The target was a DUF5615 family PIN-like protein from Synechococcales.

Target sequence: MHVGLAGAKDAAVFAHALARDQIVVTVNVGDFIRLAATIEVHPGVIALREAGLSAEQQWLRVQSACQLIQQRKDTDLINRVLEIQSEAVDVWHEIPAS

Starting nanobody, numbered sequentially along the chain: QVQLVESGGGLVQAGGSLRLSCAASGSTSDIILVGWYRQAPGKERELVAAILIRYDGTYYADSVKGRFTISRDNAKNTVYLQMNSLKPEDTAVYYCAAKTRRDYRFYWGQGTQVTVSS

Predicted complex (target, then binder):
């Protein structure tokens, strides 16, 4: 399982992630959720809701999420968003098709 | 069910250009993404470029940025890869693949050989 971090145009990030079967990691939660809803199939999104994180803190959150996902060995993350609201609070969403 | 047919491969000298085509048939309205991949002998298949079919979204591998351009003609259900300034290391079998809104799996073409001589 591979993880891509958002830092470019949102649509290009989704194209890359879909082509690689990778999960998208973003701090731009609203734009990615809207895009995910419109394309109906996406490889999964990790959304960092927590504001004010340093780059190191963001990286630690992403690493923890990736380890959790790999430990589950659940490769069916399609159309799911893992929202990391704080260090101790994770929320899973299923974004409905269309 | 989607079928993909690649065309446009061949032999070209370094610095030259080729345009690959990926023609789709079947349930083409379900396609959300087309990607171009390549595989050189003894190497793993790698992603070269990808395009979202209904949105302005493209991706390019660092090794091809500025030299390759992916584009689509939705009326013809065809995706193109324009390859300019070709190098011998671009030599590979090029595959297109499509991902649909109803499926988790890629649909693959059979591939087209691109050979770049020095």
């Amino acid at each position: 399982m591979h993880v891509g971090l958002a830092g470019a145009k949102d649509a290009a990030v989704f194209a890359h992630a879909l082509a690689r079967d990778q999960i998208v990691v973003t701090v731009n939660v609203g734009d990615f959720i809207r895009l995910a809803a419109t394309i109906e199939v996406h490889p999964g999104v990790i959304a960092l809701r927590e504001a004010g994180l340093s780059a190191e803190q963001q990286w630690l959150r992403v690493q923890s999420a990736c380890q959790l996902i790999q430990q589950r060995k659940d490769t069916d993350l399609i159309n799911r968003v893992l929202e990391i609201q704080s260090e101790a609070v994770d929320v899973w969403h299923e974004i409905p098709a269309s | 069910q989607v079928q993909l047919v690649e065309s446009g491969g061949g032999l070209v000298q370094a610095g030259g250009s080729l345009r690959l085509s990926c023609a789709a048939s079947g349930s083409t309205s379900d396609i959300i993404l087309v990607g171009w991949y390549r595989q050189a002998p003894g190497k793993e298949r790698e992603l070269v470029a990808a395009i979202l079919i209904r949105y302005d979204g493209t991706y390019y591998a660092d090794s091809v940025k500025g030299r390759f351009t992916i584009s689509r003609d939705n009326a013809k259900n065809t995706v193109y890869l324009q390859m300019n300034s070709l190098k011998p290391e671009d030599t590979a079998v090029y595959y297109c693949a499509a991902k649909t809104r109803r499926d988790y799996r890629f649909y693959w073409g059979q591939g087209t050989q691109v050979t770049v001589s020095s």

All structures and binding outcomes described here were computed, and none was measured experimentally.

## Trial 1: binder Y55 and Y59

The CDR2 swaps Y55→N and Y59→P, when placed in the starting design, shifted predicted binding unfavorably. Neither design had a reliably modelled position on the target, so no contacts could explain the decline or assign it to either swap. The starting design remained the baseline.

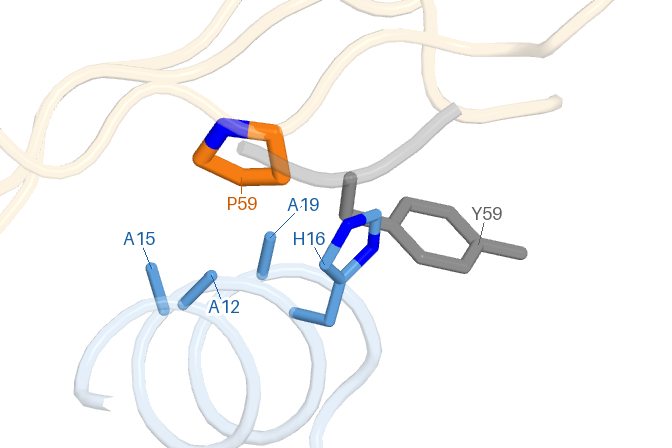
Y59→P near target A12, A15, H16 and A19, with the old side chain gray, the new one orange and target residues blue. The close-ups each come from a single predicted structure, whose polar contacts are dashed; the text follows the consensus of the predictions, so the two can differ.

## Trial 2: binder R101

When R101→H was made in CDR3, predicted binding stayed about level. Histidine is shorter than arginine and mostly uncharged at neutral pH, but placement on the target was uncertain with either residue, so the comparison revealed little about this position. The swap was not kept.

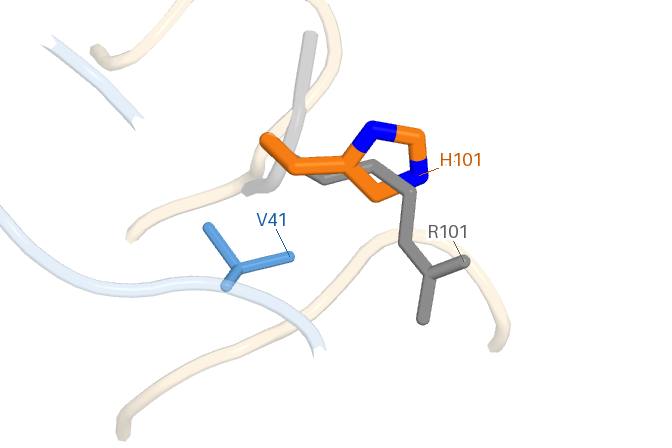
R101→H near target V41, with the old binder overlaid on the new pose.

## Trial 3: binder Y55

The Y55→D variant showed better predicted binding and became the baseline. Where there had been no dependable arrangement, the binder now docked with confidence. Its D55, in CDR2, rested against target I39 and hydrogen-bonded to the backbone of target E40. The small polar side chain may have fitted this helix end better than a bulky ring, despite bringing a negative charge close to that of E40.

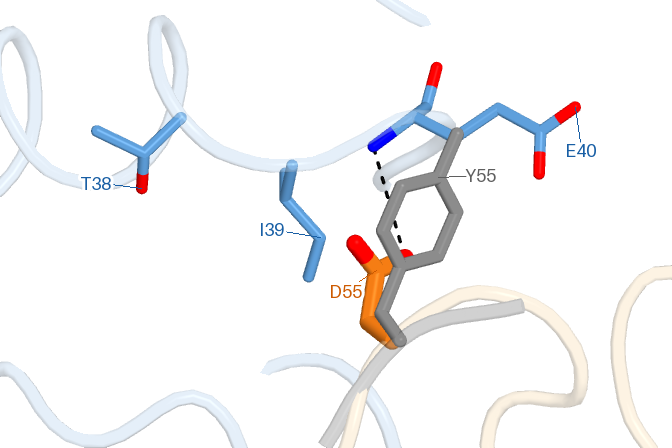
Y55→D near target T38, I39 and E40, with the old binder overlaid on the new pose.

## Trial 4: binder K99

Introduced into CDR3, K99→R was a large setback for predicted binding. The lysine had formed a salt bridge with target D21 and a hydrogen bond to the backbone of target L18. With arginine, the binder had no reliable placement. Both residues are positive, so the site probably depended on the size and geometry of the lysine amine as well as its charge. K99 was retained.

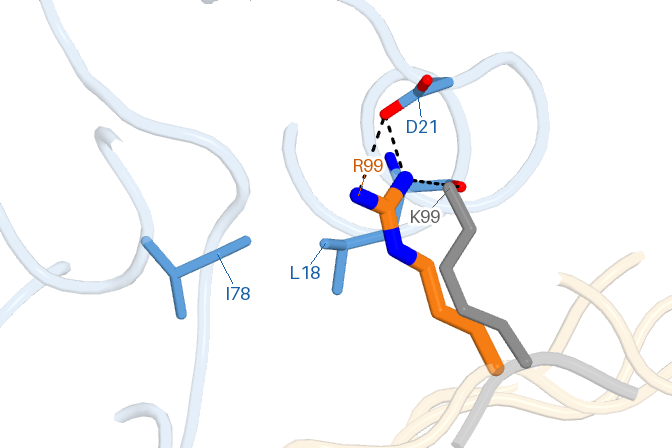
K99→R near target L18, D21 and I78.

## Trial 5: binder R101

With R101→H, now made in the D55 baseline, the binder was predicted to hold the target far more loosely. R101 had formed a salt bridge with target E40, and the histidine variant could not be docked with confidence. Histidine probably lacked the reach and charge to maintain that pairing. A swap that had been neutral in trial 2 was thus costly once there was a defined interface to lose, and it was discarded.

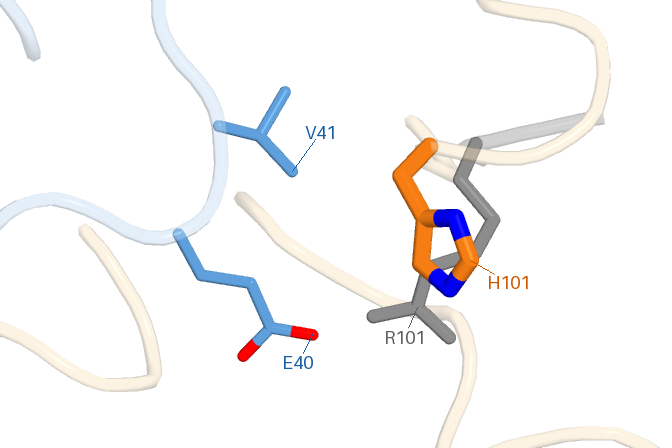
R101→H near target E40 and V41.

## Trial 6: binder L33

Placing the CDR1 swap L33→F in the baseline moved predicted binding in an unfavorable direction. The leucine had lain against target A15, L18 and A19, whereas phenylalanine reached only L18 and A19. Binder L47 also lost contact with target R20, and binder L52 with target I39. The larger, rigid ring may have propped the binder away from this alanine-rich helix face. L33 was retained.

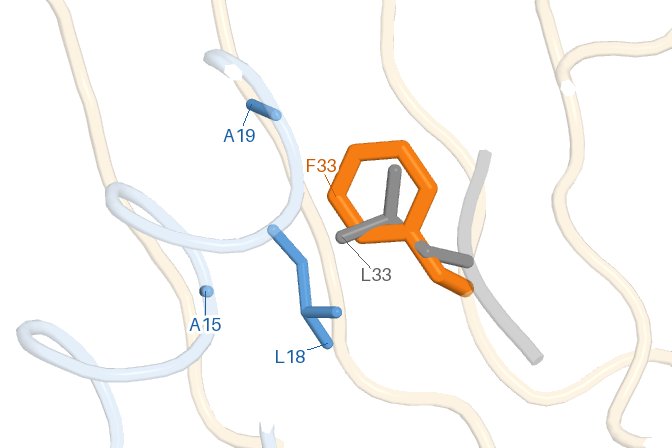
L33→F near target A15, L18 and A19.

## Trial 7: binder T58

When T58→I was made in CDR2, predicted binding went up, and the variant became the baseline. Threonine and isoleucine alike only grazed target A12 and A15, so direct contacts did not explain the gain. Elsewhere, binder I32 came to rest against target L18, which suggested that the more hydrophobic residue acted indirectly, through a small adjustment in how the binder sat.

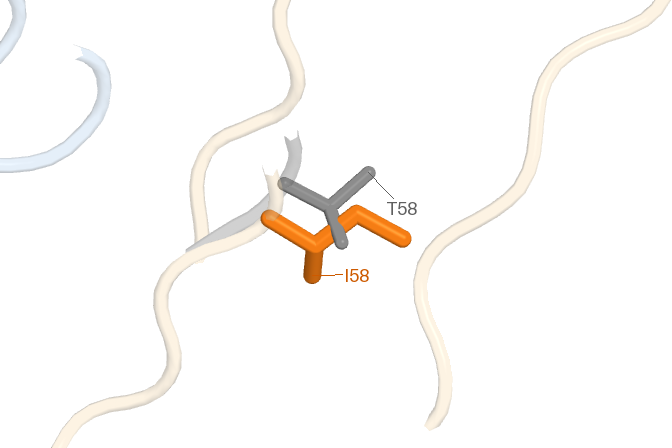
T58→I, with no target residue close enough to be drawn.

## Trial 8: binder D55

The D55→M variant showed poorer predicted binding. The aspartate had contacted target I39 and E40 and hydrogen-bonded to the E40 backbone. Methionine lay against target L35 and I39 instead, removing both the like-charge pairing and the hydrogen bond. Binder L52 also gained contact with target A11, and binder Y104 with target P43. The added nonpolar contact apparently did not make up for the lost polar interaction, and D55 was kept.

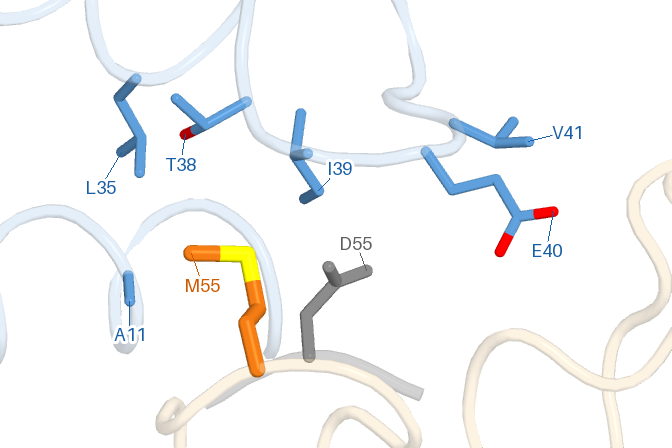
D55→M near target A11, L35, T38, I39, E40 and V41.

## Trial 9: binder A50 and Y104

Introduced together, A50→S in CDR2 and Y104→F in CDR3 were a roughly neutral change for predicted binding. The alanine had only brushed target A15 and A19, while serine hydrogen-bonded to the A15 backbone. The tyrosine had rested on target I78, and phenylalanine extended this contact to target L18, V41 and P43. Binder Y59 also picked up target A15. These additions brought no clear benefit, for reasons the contacts did not reveal, and neither swap was kept.

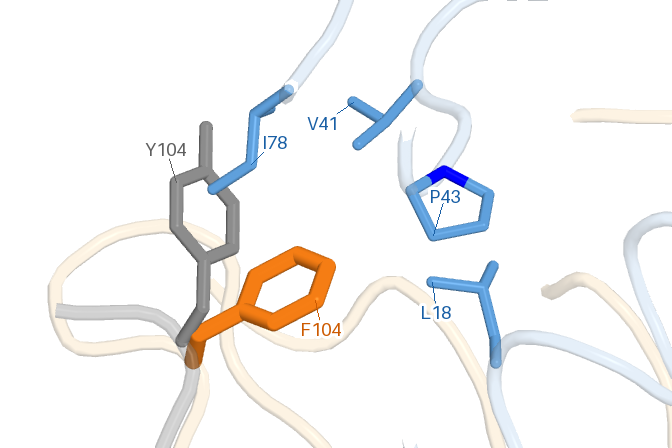
Y104→F near target L18, V41, P43 and I78.

## Trial 10: binder I32 and F106

With I32→R in CDR1 and F106→L in CDR3, the binder was predicted to hold the target far more tightly, and it became the baseline. I32 had made nonpolar contact with target L18 and V41. Arginine lay along target I39 and V41, hydrogen-bonded to the I39 backbone and formed a salt bridge with target E40. F106 had rested on target A19, whereas leucine made no consistent contact.

Other contacts shifted too. Binder L52 gained target F14, binder R101 settled against target E40, and binder Y104 hydrogen-bonded to target D21. Binder R54 stopped packing against E40 but paired with it by charge, and binder D55 left I39 and the E40 backbone, forming a salt bridge with target R34. Arginine's long stem and positive tip plausibly suited this partly hydrophobic, partly acidic patch, but neither swap was tested alone.

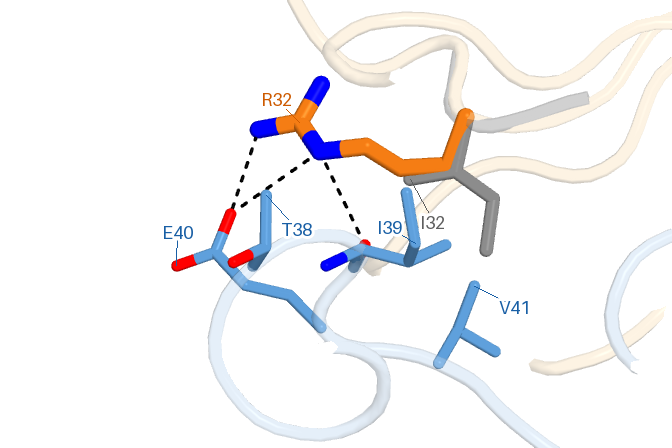
I32→R near target T38, I39, E40 and V41, with the old binder overlaid on the new pose.

## Trial 11: binder L52

The CDR2 swap L52→A, when placed in the new baseline, shifted predicted binding sharply downward. The leucine had nestled among target A11, F14, A15 and I39, and without it the docking became uncertain. A lone methyl group probably left this hydrophobic patch largely unfilled. L52 was retained.

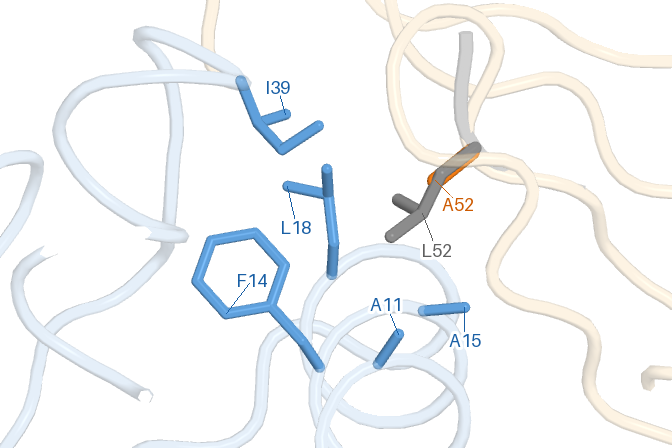
L52→A near target A11, F14, A15, L18 and I39, with the variant overlaid on the earlier pose.

## Trial 12: binder R54 and Y59

When R54→T and Y59→N were made in CDR2, predicted binding went down. R54 had formed a salt bridge with target E40, whereas threonine only skimmed target T38 and I39. Y59 had leaned on target H16, and asparagine kept that contact, hydrogen-bonded to H16 and also reached target A15. The lost salt bridge was a plausible cause, although loss of the aromatic ring could have contributed. Neither swap was kept.

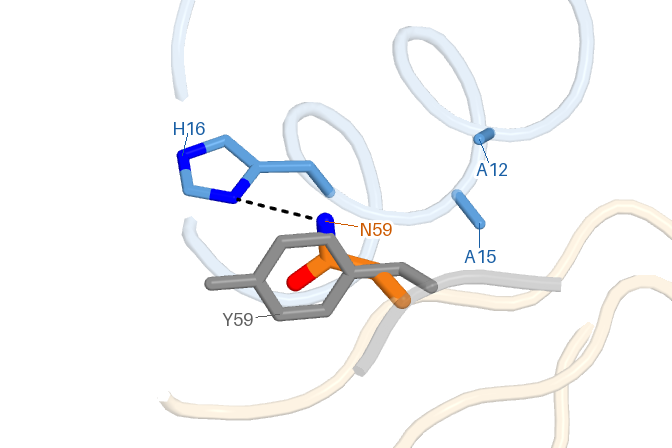
Y59→N near target A12, A15 and H16.

## Trial 13: binder D55 and Y59

The variant carrying D55→N and Y59→N showed much poorer predicted binding. In the baseline, D55 paired with target R34 and Y59 lay against target H16, but the variant had no trustworthy placement. Because N59 had been compatible with a defined complex in trial 12, neutralizing D55 was the likelier cause, though this was not isolated. The baseline was unchanged.

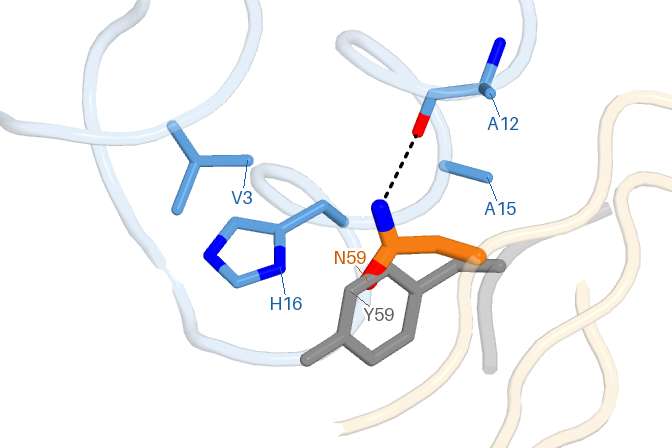
Y59→N near target V3, A12, A15 and H16.

## Trial 14: binder L52

Introduced into the baseline, L52→V was a major setback for predicted binding. Leucine's fit against target A11, F14, A15 and I39 gave way to an unresolved binding mode, as it had with alanine. Valine is hydrophobic but shorter and branched nearer the backbone, so the patch appeared to need leucine's reach and shape. The swap was discarded.

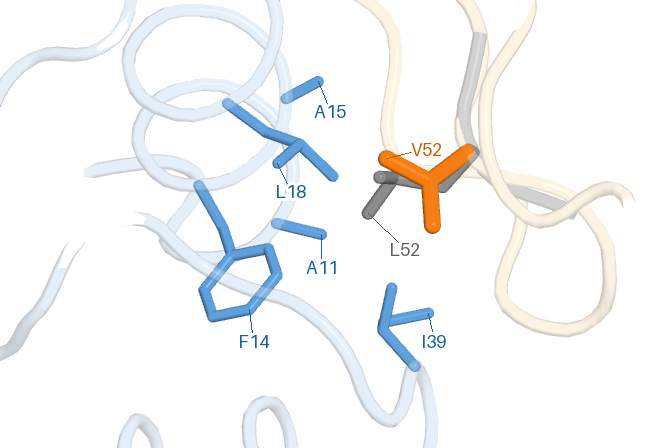
L52→V near target A11, F14, A15, L18 and I39, with the variant overlaid on the earlier pose.

## Trial 15: binder A50 and D55

With A50→F and D55→Q, the binder was predicted to hold the target much more loosely. A50 had sat at the edge of contact with target A15 and A19, and D55 had paired with target R34. The variant could not be placed reliably. Phenylalanine may have crowded the helix, and neutral glutamine could not form a salt bridge, so either swap might have been responsible. Neither was kept.

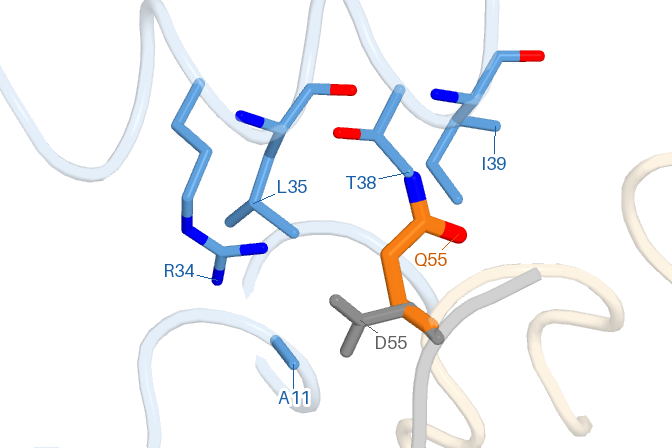
D55→Q near target A11, R34, L35, T38 and I39, with the variant overlaid on the earlier pose.

## Trial 16: binder T100

Placing the CDR3 swap T100→I in the baseline shifted predicted binding unfavorably. Both side chains made only glancing contact with target V41, so the contacts did not account for the decline. The threonine may have helped shape the loop between binder K99 and R101, and it was retained.

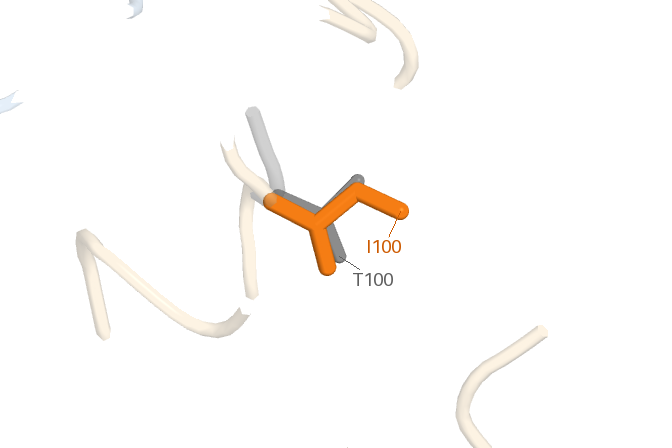
T100→I, with no target residue close enough to be drawn.

## Trial 17: binder Y59

When Y59→G was made, predicted binding fell steeply. The tyrosine had rested against target H16, and the glycine variant had no dependable docking position. Glycine offers no side chain for that contact and may also have loosened the binder's backbone. Since asparagine had still engaged H16 in trial 12, the damage probably reflected more than the loss of a ring. Y59 was kept.

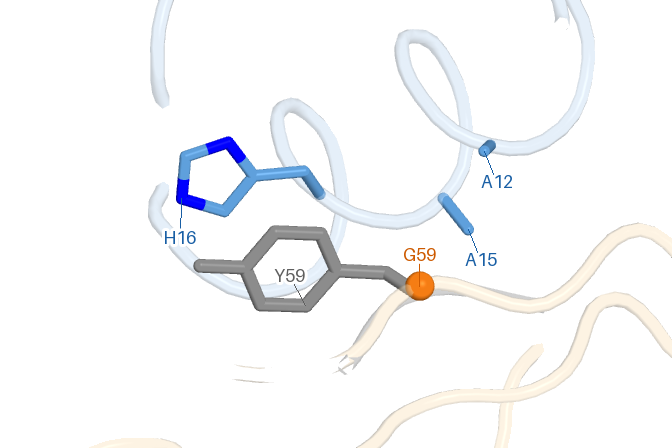
Y59→G near target A12, A15 and H16, with the variant overlaid on the earlier pose.

## Trial 18: binder L52 and R54

The variant carrying L52→M and R54→L showed far poorer predicted binding. L52 had fitted against target A11, F14, A15 and I39, and R54 had paired with target E40, but the variant's placement was uncertain. Methionine lacks leucine's branched shape, and leucine at position 54 cannot supply a charge. Both changes had precedents in earlier declines at these positions, and their effects could not be separated. Neither was kept.

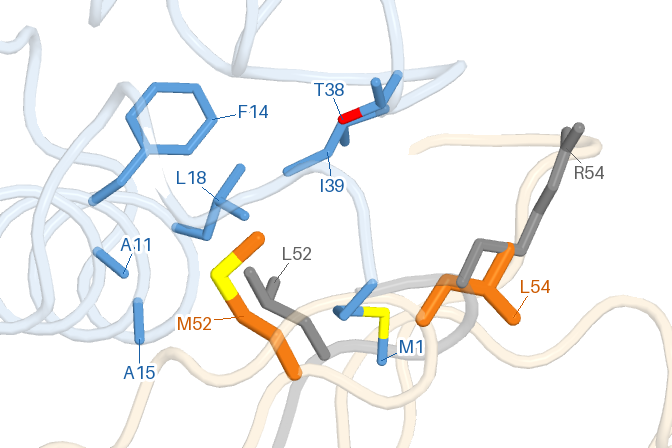
L52→M and R54→L near target M1, A11, F14, A15, L18, T38 and I39.

## Final design and target preferences

The best design was the trial 10 baseline, carrying I32→R, Y55→D, T58→I and F106→L. It had a confidently modelled interface and far better predicted binding than the starting nanobody.

Final sequence: QVQLVESGGGLVQAGGSLRLSCAASGSTSDIRLVGWYRQAPGKERELVAAILIRDDGIYYADSVKGRFTISRDNAKNTVYLQMNSLKPEDTAVYYCAAKTRRDYRLYWGQGTQVTVSS

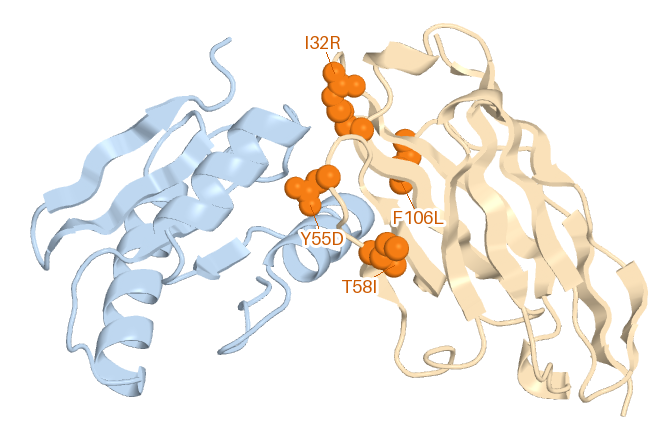
The final complex, with the target pale blue, the binder pale orange and side chains that differ from the start shown as orange spheres.

The predictions favored a closely fitted hydrophobic center. Binder L52 covered target A11, F14, A15 and I39, and binder L33 covered target A15, L18 and A19, with leucine preferred to every alternative tried. Binder Y59 rested on target H16. The framework also contributed, although it was not varied: binder L47 lay against target A19 and R20, and binder Y37 hydrogen-bonded to the A19 backbone.

Around this center, the predictions favored complementary charges. Binder R32, R54 and R101 converged on target E40, binder D55 paired with target R34, and binder K99 paired with target D21 while bonding to the target L18 backbone. Binder Y104 hydrogen-bonded to D21 and set its ring against target V41, P43 and I78. At the margins, isoleucine was favored at binder position 58 and threonine at 100, for reasons that remained unclear.

The predictions argued against shortening binder L52, enlarging L33, stripping the side chain from Y59 or exchanging K99 for arginine. Once the binder was docked, every variant that neutralized R54, D55 or R101 also fared worse, though some carried a second swap. Overall, the models favored side chains matched in both shape and charge over those that simply added contact.